# Tuning a nanobody against a Ruminococcus cyclophilin-like protein

The surface this nanobody covers is mostly loop, with a short piece of strand and the edge of a helix, and it mixes aromatic and aliphatic side chains with acidic ones. It belongs to a cyclophilin-like domain-containing protein from Ruminococcus, and the sequence here may be just one domain. Every structure and binding change below comes from computation rather than experiment.

Target: MAYEAHLTRADLWVYDKEPITFDEVKALTLPDGFEAVENCTFSDGAVSISLGKCAVYTRPDGVKNFLIFGNGAPSFKILSEEDAKPFIKLAELLGAKVQGDDGEIYTHEGVQWE

Starting nanobody: DVQLVESGGGVVQPGGSLRLSCVASGYSSKMYAQGWYRQAPGKEREKVAHINRIGDISYADSAKGRFTISRDESKNTVYLQMNSLRPEDTAAYYCRAKRVKSLEEYWGQGTLVTVSS

The two are predicted to dock like this:
């Protein structure tokens, strides 16, 4: 199953009652590689799926990752610590942290658990 | 319910090595974040090492460069390889399994490591 990380100002993302909104992100001068998209879609060449509002990060090699806004803290799929790095920069602009599904915090200095 | 059983503790000379194992029984198909903690006599339990479900690892400063956490999912086992052991590493070592989404937390009973001449 996919592992996710969350941009949150709460202690634990599962209890975030004041989640970061798309409008907050849209109002930023976004870090390099990010774009706020009102009608975000994902396509694998055969199927196109609407993701709604998202912030899209595009790596220099063209690979994309999507910060999805839903009912709780916005989240993105993560396969390793490297995937978190651009989102740490974004989280800093929002006074937030990047917290994985398991509650660990991704930081510029590495992964912290608590 | 998941039960965690640590093994591999023992008595070792300074500079020696030990490998601790933590075997999960009653394991469901869920994957857990797992870690090692230790408690020396008269001290509070402290963090040693942690591995999340996708393999991201973190260490306490006291463990960096000497200890290695790893996981063998086929055996439902988490390891702590401890090298260059010092007398201050003497403690009971506990493994922990945690899943924030379901608010689950499990602890093992501990395995004793004694480092002395």
């Amino acid at each position: 199953m996919a592992y996710e990380a969350h941009l949150t100002r709460a202690d634990l993302w599962v209890y975030d009652k004041e989640p970061i909104t798309f409008d907050e992100v849209k109002a930023l001068t976004l870090p390099d590689g990010f774009e706020a998209v009102e009608n975000c879609t994902f396509s694998d060449g055969a199927v196109s799926i609407s993701l709604g509002k998202c912030a899209v990060y595009t790596r220099p090699d063209g690979v994309k990752n999507f910060l999805i806004f839903g009912n709780g803290a916005p989240s993105f799929k993560i396969l390793s610590e490297e995937d978190a790095k651009p989102f740490i920069k974004l989280a800093e602009l929002l006074g937030a942290k990047v917290q994985g599904d398991d509650g660990e915090i991704y930081t510029h200095e590495g992964v912290q658990w608590e | 319910d998941v039960q965690l059983v640590e093994s591999g503790g023992g008595v070792v000379q300074p500079g020696g090595s030990l490998r601790l194992s933590c075997v999960a029984s009653g394991y469901s198909s869920k994957m857990y974040a797992q870690g090692w903690y230790r408690q020396a006599p008269g001290k509070e339990r402290e963090k040693v090492a942690h591995i999340n479900r996708i393999g991201d690892i973190s260490y306490a400063d006291s463990a960096k460069g000497r200890f290695t956490i790893s996981r063998d999912e086929s055996k439902n086992t988490v390891y702590l390889q401890m090298n260059s052991l010092r007398p201050e590493d003497t403690a009971a070592y506990y493994c922990r399994a945690k899943r924030v989404k379901s608010l689950e937390e499990y602890w093992g009973q501990g395995t004793l490591v004694t480092v002395s001449s």

Numbering is sequential along each chain, with no antibody scheme. Each mutant is built on and compared with the reference, meaning the best design so far.

## Mutant 1

For this binder, Lys30→Ser/Ile57→Val/Ser58→Ala is predicted to help binding. In CDR2, Ser58 rests against the target's Trp113, and Ala58 keeps that contact while adding Val111, which Val57 also grazes. Position 30 in CDR1 has no steady contact either way. Losing a hydroxyl beside a nonpolar patch plausibly helps, though no substitution is tested alone. This becomes the reference.

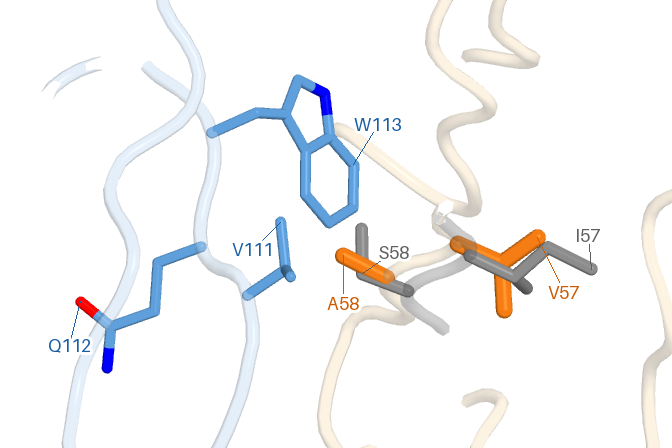
Ser58→Ala and Ile57→Val near target Val111, Gln112 and Trp113, with old side chains gray, new ones orange and target residues blue. Only one of the repeated predictions is pictured each time, with dashes for its possible hydrogen bonds; the text counts only contacts that most of the models share.

## Mutant 2

Ala33→Arg/Asn52→Ser/Arg53→His, within the binding region, strongly disfavors binding in the model. No reliable docked arrangement emerges. In the reference, Ala33 sits against the target's Asp102, Asn52 hydrogen-bonds to Tyr3, Glu104 and Tyr106, and Arg53 forms salt bridges with Asp101 and Asp102. Serine is shorter and histidine mostly uncharged, so this polar network probably suffers, while arginine may crowd position 33.

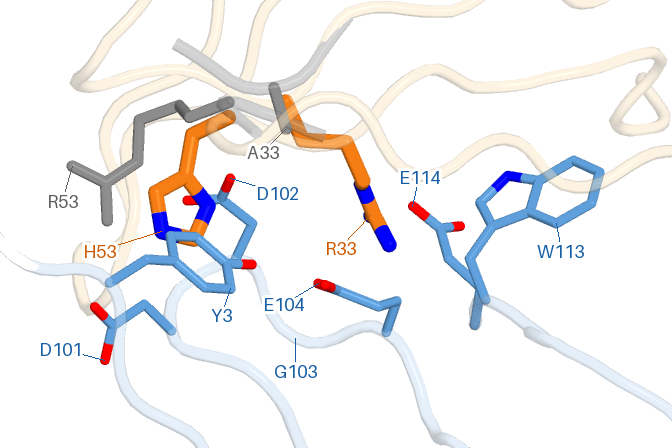
Arg53→His and Ala33→Arg, overlaid on the reference pose, near target Tyr3, Asp101, Asp102 and Glu104.

## Mutant 3

If the binder undergoes Ser28→Ala/Ile54→Leu, its complex is expected to form far less readily. Ser28 in CDR1 has no steady target contact, while Ile54 in CDR2 nestles against the target's Tyr3, Ile78 and Leu79. The mutant cannot be placed with confidence, and the contacts don't explain why such conservative substitutions cost so much.

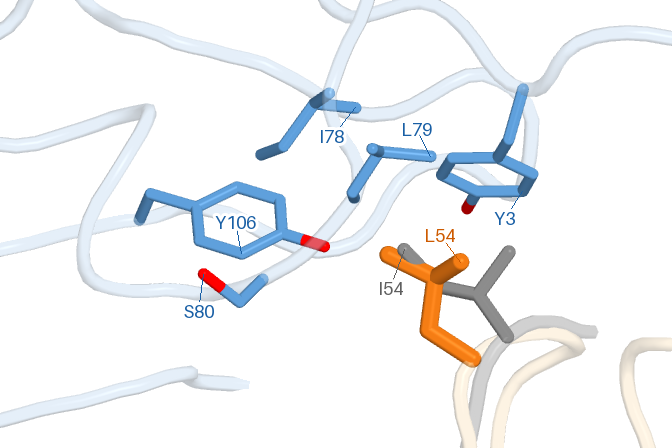
Ile54→Leu beside target Tyr3, Ile78 and Leu79.

## Mutant 4

With Ile54→Arg/Ala58→Asn, predicted binding worsens. Arg54 still lies against the target's Tyr3 and Leu79, and hydrogen-bonds to Tyr106 and the Ile78 backbone. Asn58 keeps target Trp113 but loses Val111. Framework residues Tyr37 and Lys47 also lose hydrogen bonds to target Glu114 and the Trp113 backbone, respectively. The new polar bonds apparently don't repay what is lost.

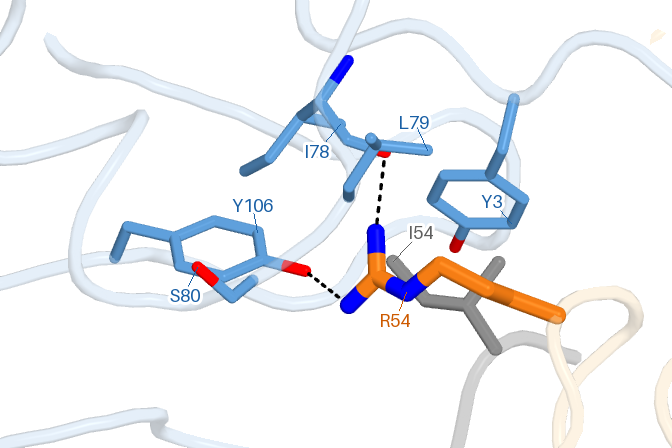
Ile54→Arg beside target Tyr3, Ile78, Leu79 and Tyr106.

## Mutant 5

For this binder, Asn52→Leu/Asp56→Met comes out binding-neutral in the prediction. Leu52 trades asparagine's hydrogen bonds for packing against the target's Asp102, Glu104 and Trp113. Met56 still touches target Tyr106, giving up the hydrogen bond to it but removing a negative charge near Glu81 and Glu104. Relieved repulsion may offset the lost bonds. The reference stays.

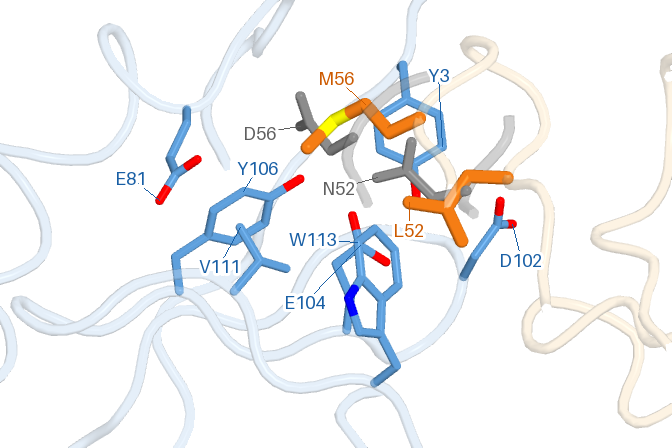
Asn52→Leu and Asp56→Met among target Tyr3, Glu81, Glu104, Tyr106 and Trp113.

## Mutant 6

Ala33→Gly/Ile54→Met/Arg96→Val is computed to disfavor binding to the target. Without its methyl group, Gly33 only brushes the target's Asp102, and the binder's Arg53 loses its packing there too. Val96 in CDR3 cannot replace arginine's salt bridge to target Glu114. Met54 keeps isoleucine's partners, so the losses around the acidic residues are the more visible suspects.

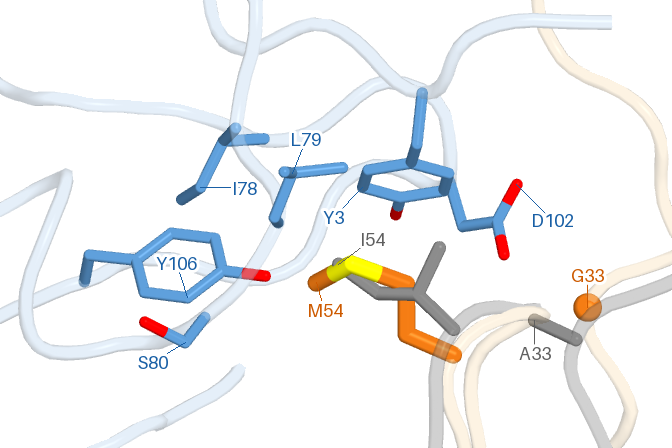
Ile54→Met and Ala33→Gly near target Tyr3, Ile78, Leu79 and Asp102.

## Mutant 7

If the binder undergoes Ala33→Asn/Arg53→Tyr/Ile54→Leu, the modelled complex forms much less readily. Its geometry is too uncertain to read new contacts. Tyrosine cannot supply Arg53's salt bridges to the target's Asp101 and Asp102, and asparagine adds bulk where Ala33 already meets Asp102. Either could matter, as could reshaping the nonpolar side chain at 54.

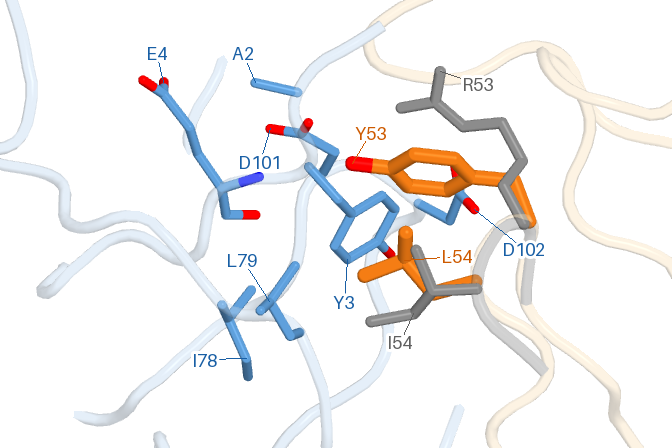
Arg53→Tyr and Ile54→Leu, overlaid on the reference pose, near target Tyr3, Ile78, Leu79, Asp101 and Asp102.

## Mutant 8

The substitutions here are Asp56→Gly/Arg96→Ser/Val100→Gly, and predicted binding worsens sharply. The model finds no dependable complex. Val100 in CDR3 normally fits against the target's Leu12, Trp13, Val14 and Asp102, and glycine leaves no side chain to do that. Asp56's hydrogen bond to target Tyr106 and Arg96's salt bridge to Glu114 go too, and the glycines may loosen their loops.

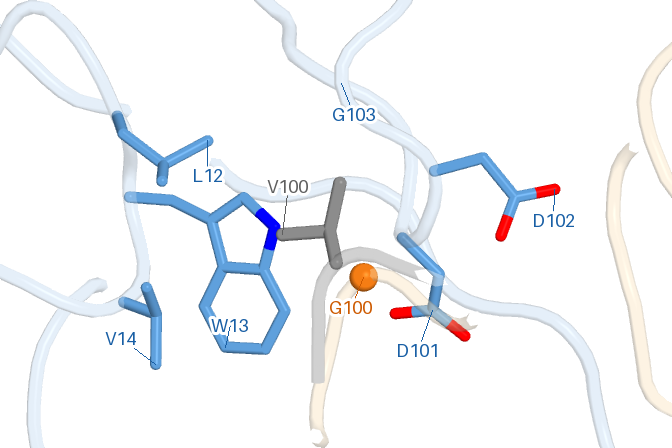
Val100→Gly near target Leu12, Trp13, Val14 and Asp102.

## Mutant 9

For this binder, Val57→Phe/Leu103→Ile is predicted to hinder binding severely. Val57 only skims the target's Val111, while Leu103 in CDR3 leans on Tyr15. A large ring at 57 or a beta-branched residue at 103 might disturb the local fit, but with no trustworthy placement of the mutant, that remains a guess.

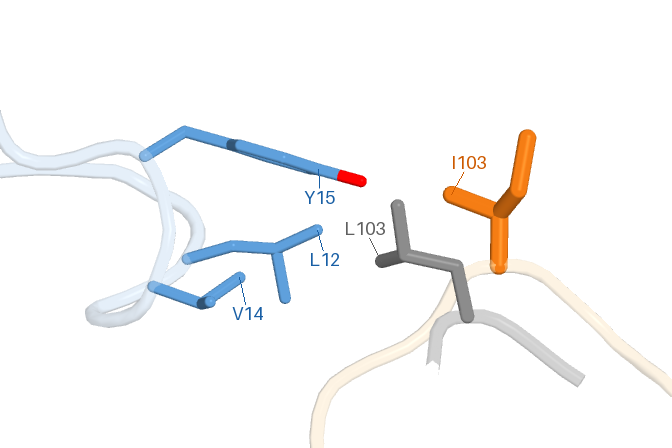
Leu103→Ile near target Leu12, Val14 and Tyr15.

## Mutant 10

Asn52→Asp/Asp56→Glu, within CDR2, heavily disfavors computed binding. No convincing binding mode remains. Asp52 would put a negative charge where asparagine hydrogen-bonds to the target's Glu104, and Glu56 keeps an acid on a longer arm near Glu81 and Glu104. Charge repulsion is the natural inference.

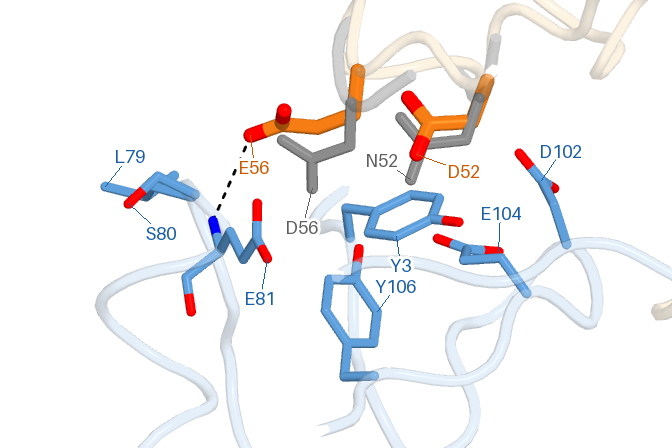
Asp56→Glu and Asn52→Asp near target Tyr3, Glu81, Asp102, Glu104 and Tyr106.

## Mutant 11

If the binder undergoes Ile54→Leu/Arg96→Val, its complex is predicted to form less readily. Leu54 holds the target's Tyr3 and Leu79 but misses Ile78. Target Glu114 loses both its salt bridge from Arg96 and its hydrogen bond from Tyr37, which modest new packing elsewhere apparently cannot offset. Leucine does dock here, so it is unlikely to explain mutant 3 alone.

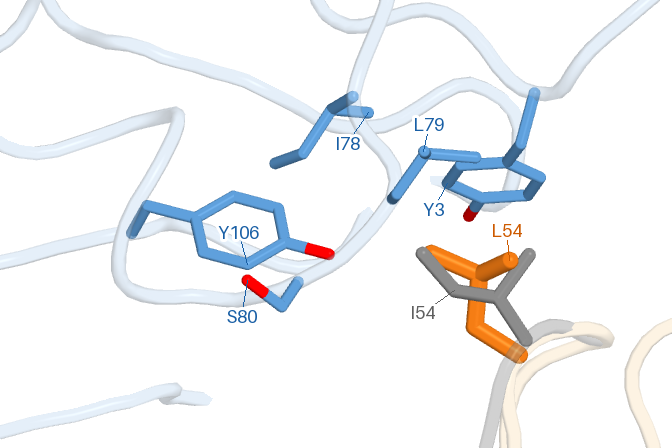
Ile54→Leu beside target Tyr3, Ile78, Leu79 and Tyr106.

## Mutant 12

For Arg53→Trp/Ile54→Val, the model's verdict is that binding worsens greatly. It cannot settle on a bound structure. Tryptophan puts a bulky neutral ring where arginine pairs with the target's Asp101 and Asp102, and valine has less reach toward Ile78 and Leu79. Every Arg53 replacement so far has fared this way, although always alongside other substitutions.

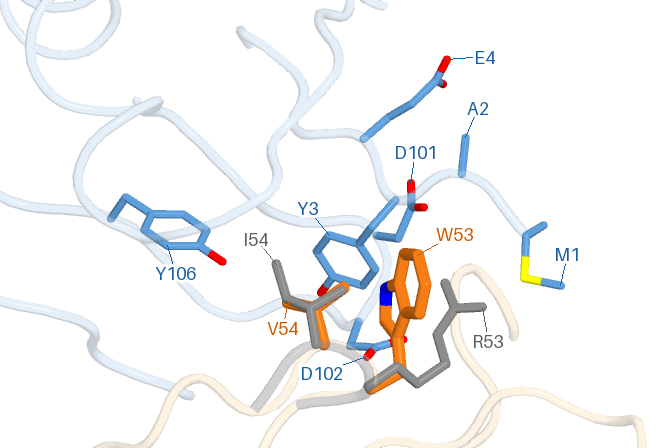
Arg53→Trp and Ile54→Val, overlaid on the reference pose, near target Tyr3, Asp101 and Asp102.

## Mutant 13

For this binder, Gly35→Gln/Asp56→Leu helps predicted binding. Gly35 in CDR1 makes no steady contact, whereas Gln35 reaches the target's Trp113. Leu56 lies against target Ser80 and Tyr106, with no charge to repel Glu81 or Glu104. The binder's Arg96 and Lys98 now hydrogen-bond to the Glu114 backbone, although Arg96's salt bridge and hydrogen bonds from Tyr37 and Asn52 are lost. Added packing and reduced repulsion may both contribute. This is the new reference.

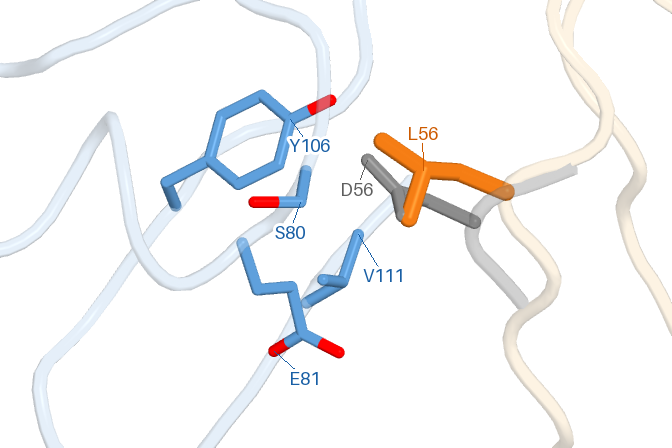
Asp56→Leu among target Ser80, Glu81, Tyr106 and Val111.

## Mutant 14

Ile54→Leu/Lys98→His/Val100→Leu has a neutral influence on modelled binding. Leu54 touches the target's Tyr3 and Leu79, as isoleucine does in this reference. His98 gives up lysine's bond to the target Glu114 backbone and just grazes Asp102, while Leu100 keeps Val14 and exchanges Trp13 and Asp102 for Leu12. The binder's His50 gains a hydrogen bond to target Glu104. The trades seem to cancel, and the reference stays.

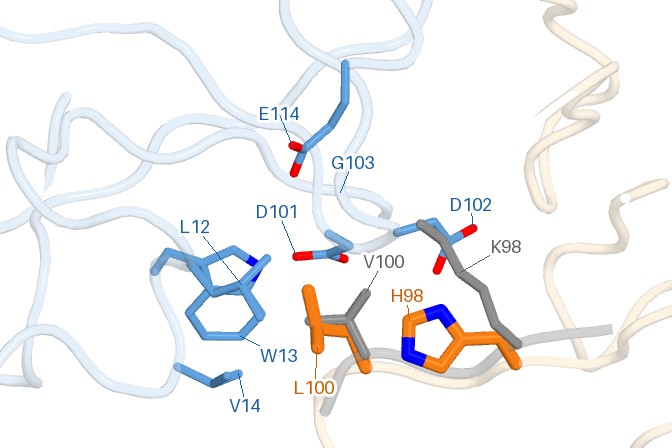
Val100→Leu and Lys98→His near target Leu12, Trp13, Val14, Asp102 and Glu114.

## Mutant 15

If the binder undergoes Tyr32→Trp/Ile54→Val/Leu103→Gly, expect its complex to form less readily. Trp32 in CDR1 loses tyrosine's faint contact with the target's Asp102, Val54 keeps Tyr3 but falls short of Leu79, and Gly103 leaves Tyr15. Framework residues Tyr37 and Lys47 gain hydrogen bonds, but thinner nonpolar packing probably outweighs them.

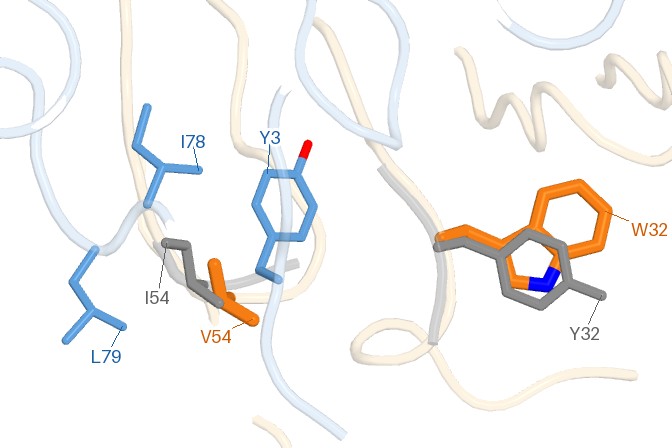
Ile54→Val and Tyr32→Trp, with target Tyr3, Ile78 and Leu79.

## Mutant 16

Here the substitutions are Leu56→Val/Lys98→His, and predicted binding improves. Val56 keeps the target's Tyr106 and swaps Ser80 for Val111. His98 has no steady contact, and backbone bonds to target Trp113 and Glu114 disappear, as does the binder's Leu103 contact with Tyr15. In return, Asn52 regains its hydrogen bond to target Tyr106, and His50 touches Asp102 and bonds to Glu104.

Those His50 contacts also appear in mutant 14, so His98 may encourage them indirectly, while compact valine may let CDR2 sit better. Both substitutions enter the reference.

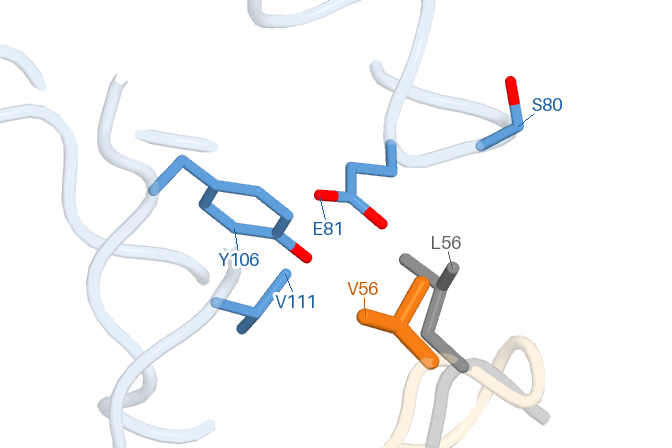
Leu56→Val among target Ser80, Glu81, Tyr106 and Val111.

## Mutant 17

For this binder, Ile54→Leu/Val100→Leu is computed to be binding-neutral. Leu54 retains the target's Tyr3 and Leu79 but drops Ile78, and Leu100 retains Leu12, Val14 and Asp102 but drops Trp13. Both sites seem to tolerate another medium-sized aliphatic residue. Neither substitution is kept.

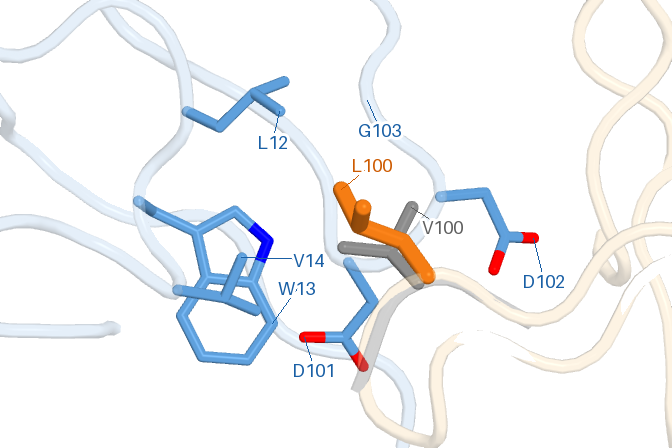
Val100→Leu against target Leu12, Trp13, Val14 and Asp102.

## Mutant 18

Ile54→Leu/Val100→Leu/Ser102→Met has a neutral predicted influence on binding. The leucines behave as in mutant 17, so this isolates position 102 in CDR3, where neither serine nor methionine steadily touches the target. The binder's Leu103 recovers its contact with target Tyr15, without evident benefit. The reference is unchanged.

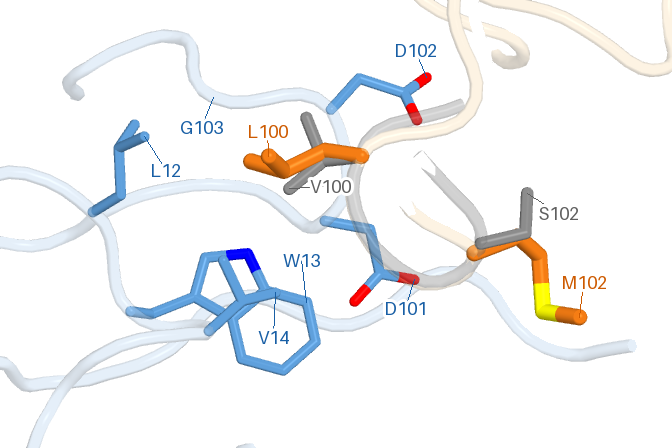
Val100→Leu and Ser102→Met near target Leu12, Trp13, Val14 and Asp102.

## Mutant 19

If the binder undergoes Ile54→Leu/Ser102→Met, its complex is expected to form about as readily. Leu54 again misses the target's Ile78, and Met102 finds no partner. Leu103 picks up target Val14 and Tyr15, while Asn52 and Val56 lose their hold on Tyr106. Matching mutant 18, this suggests valine and leucine serve similarly at binder position 100. The reference stays.

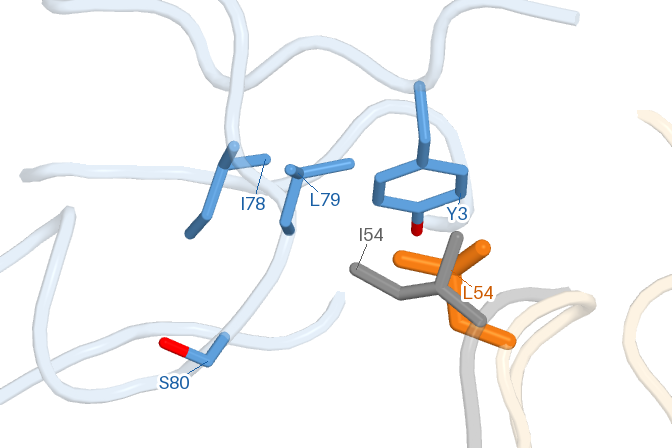
Ile54→Leu beside target Tyr3, Ile78, Leu79 and Ser80.

## The resulting design

The best design overall is mutant 16, carrying Lys30→Ser/Gly35→Gln/Asp56→Val/Ile57→Val/Ser58→Ala/Lys98→His relative to the start. It is predicted to bind far better than the starting nanobody, with a confidently modelled interface.

Final nanobody: DVQLVESGGGVVQPGGSLRLSCVASGYSSSMYAQQWYRQAPGKEREKVAHINRIGVVAYADSAKGRFTISRDESKNTVYLQMNSLRPEDTAAYYCRAHRVKSLEEYWGQGTLVTVSS

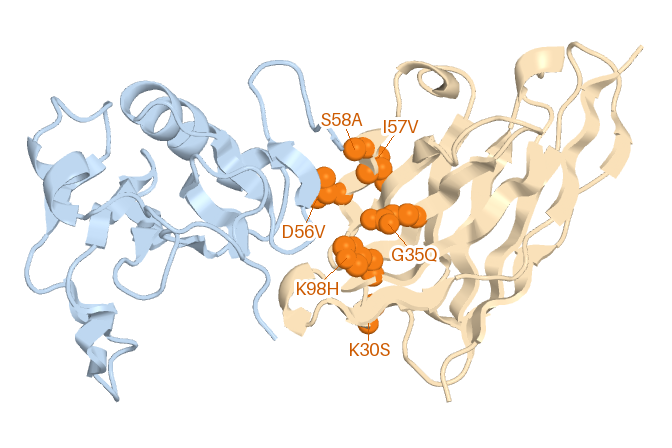
The whole final complex, with the target pale blue, the binder pale orange and side chains that differ from the start as orange spheres.

## What this target wants from a binder

Since substitutions come in groups, preferences at single positions are mostly inferences. The predictions favor a polar center on CDR2: positively charged Arg53 facing the target's Asp101 and Asp102, with neutral Asn52 and His50 hydrogen-bonding to Glu104. Small Ala33 fits beside target Asp102.

Around that center, they favor nonpolar side chains of modest size. Binder position 54 suits isoleucine against target Tyr3, Ile78 and Leu79, with leucine tolerated in the later backgrounds. Position 56 does best as valine against Tyr106 and Val111, and position 100 accepts valine or leucine against Leu12 and Val14. The target's Trp113 is covered by the binder's Gln35, Tyr37, Lys47, His50 and Ala58, with Lys47 also forming a salt bridge to Glu114.

The predictions argue against acids at binder positions 52 and 56, replacing Arg53, and shrinking the side chains at 54 or 100. Every mutant that replaces Ala33 or Arg96 also does worse, while methionine at 102 adds nothing.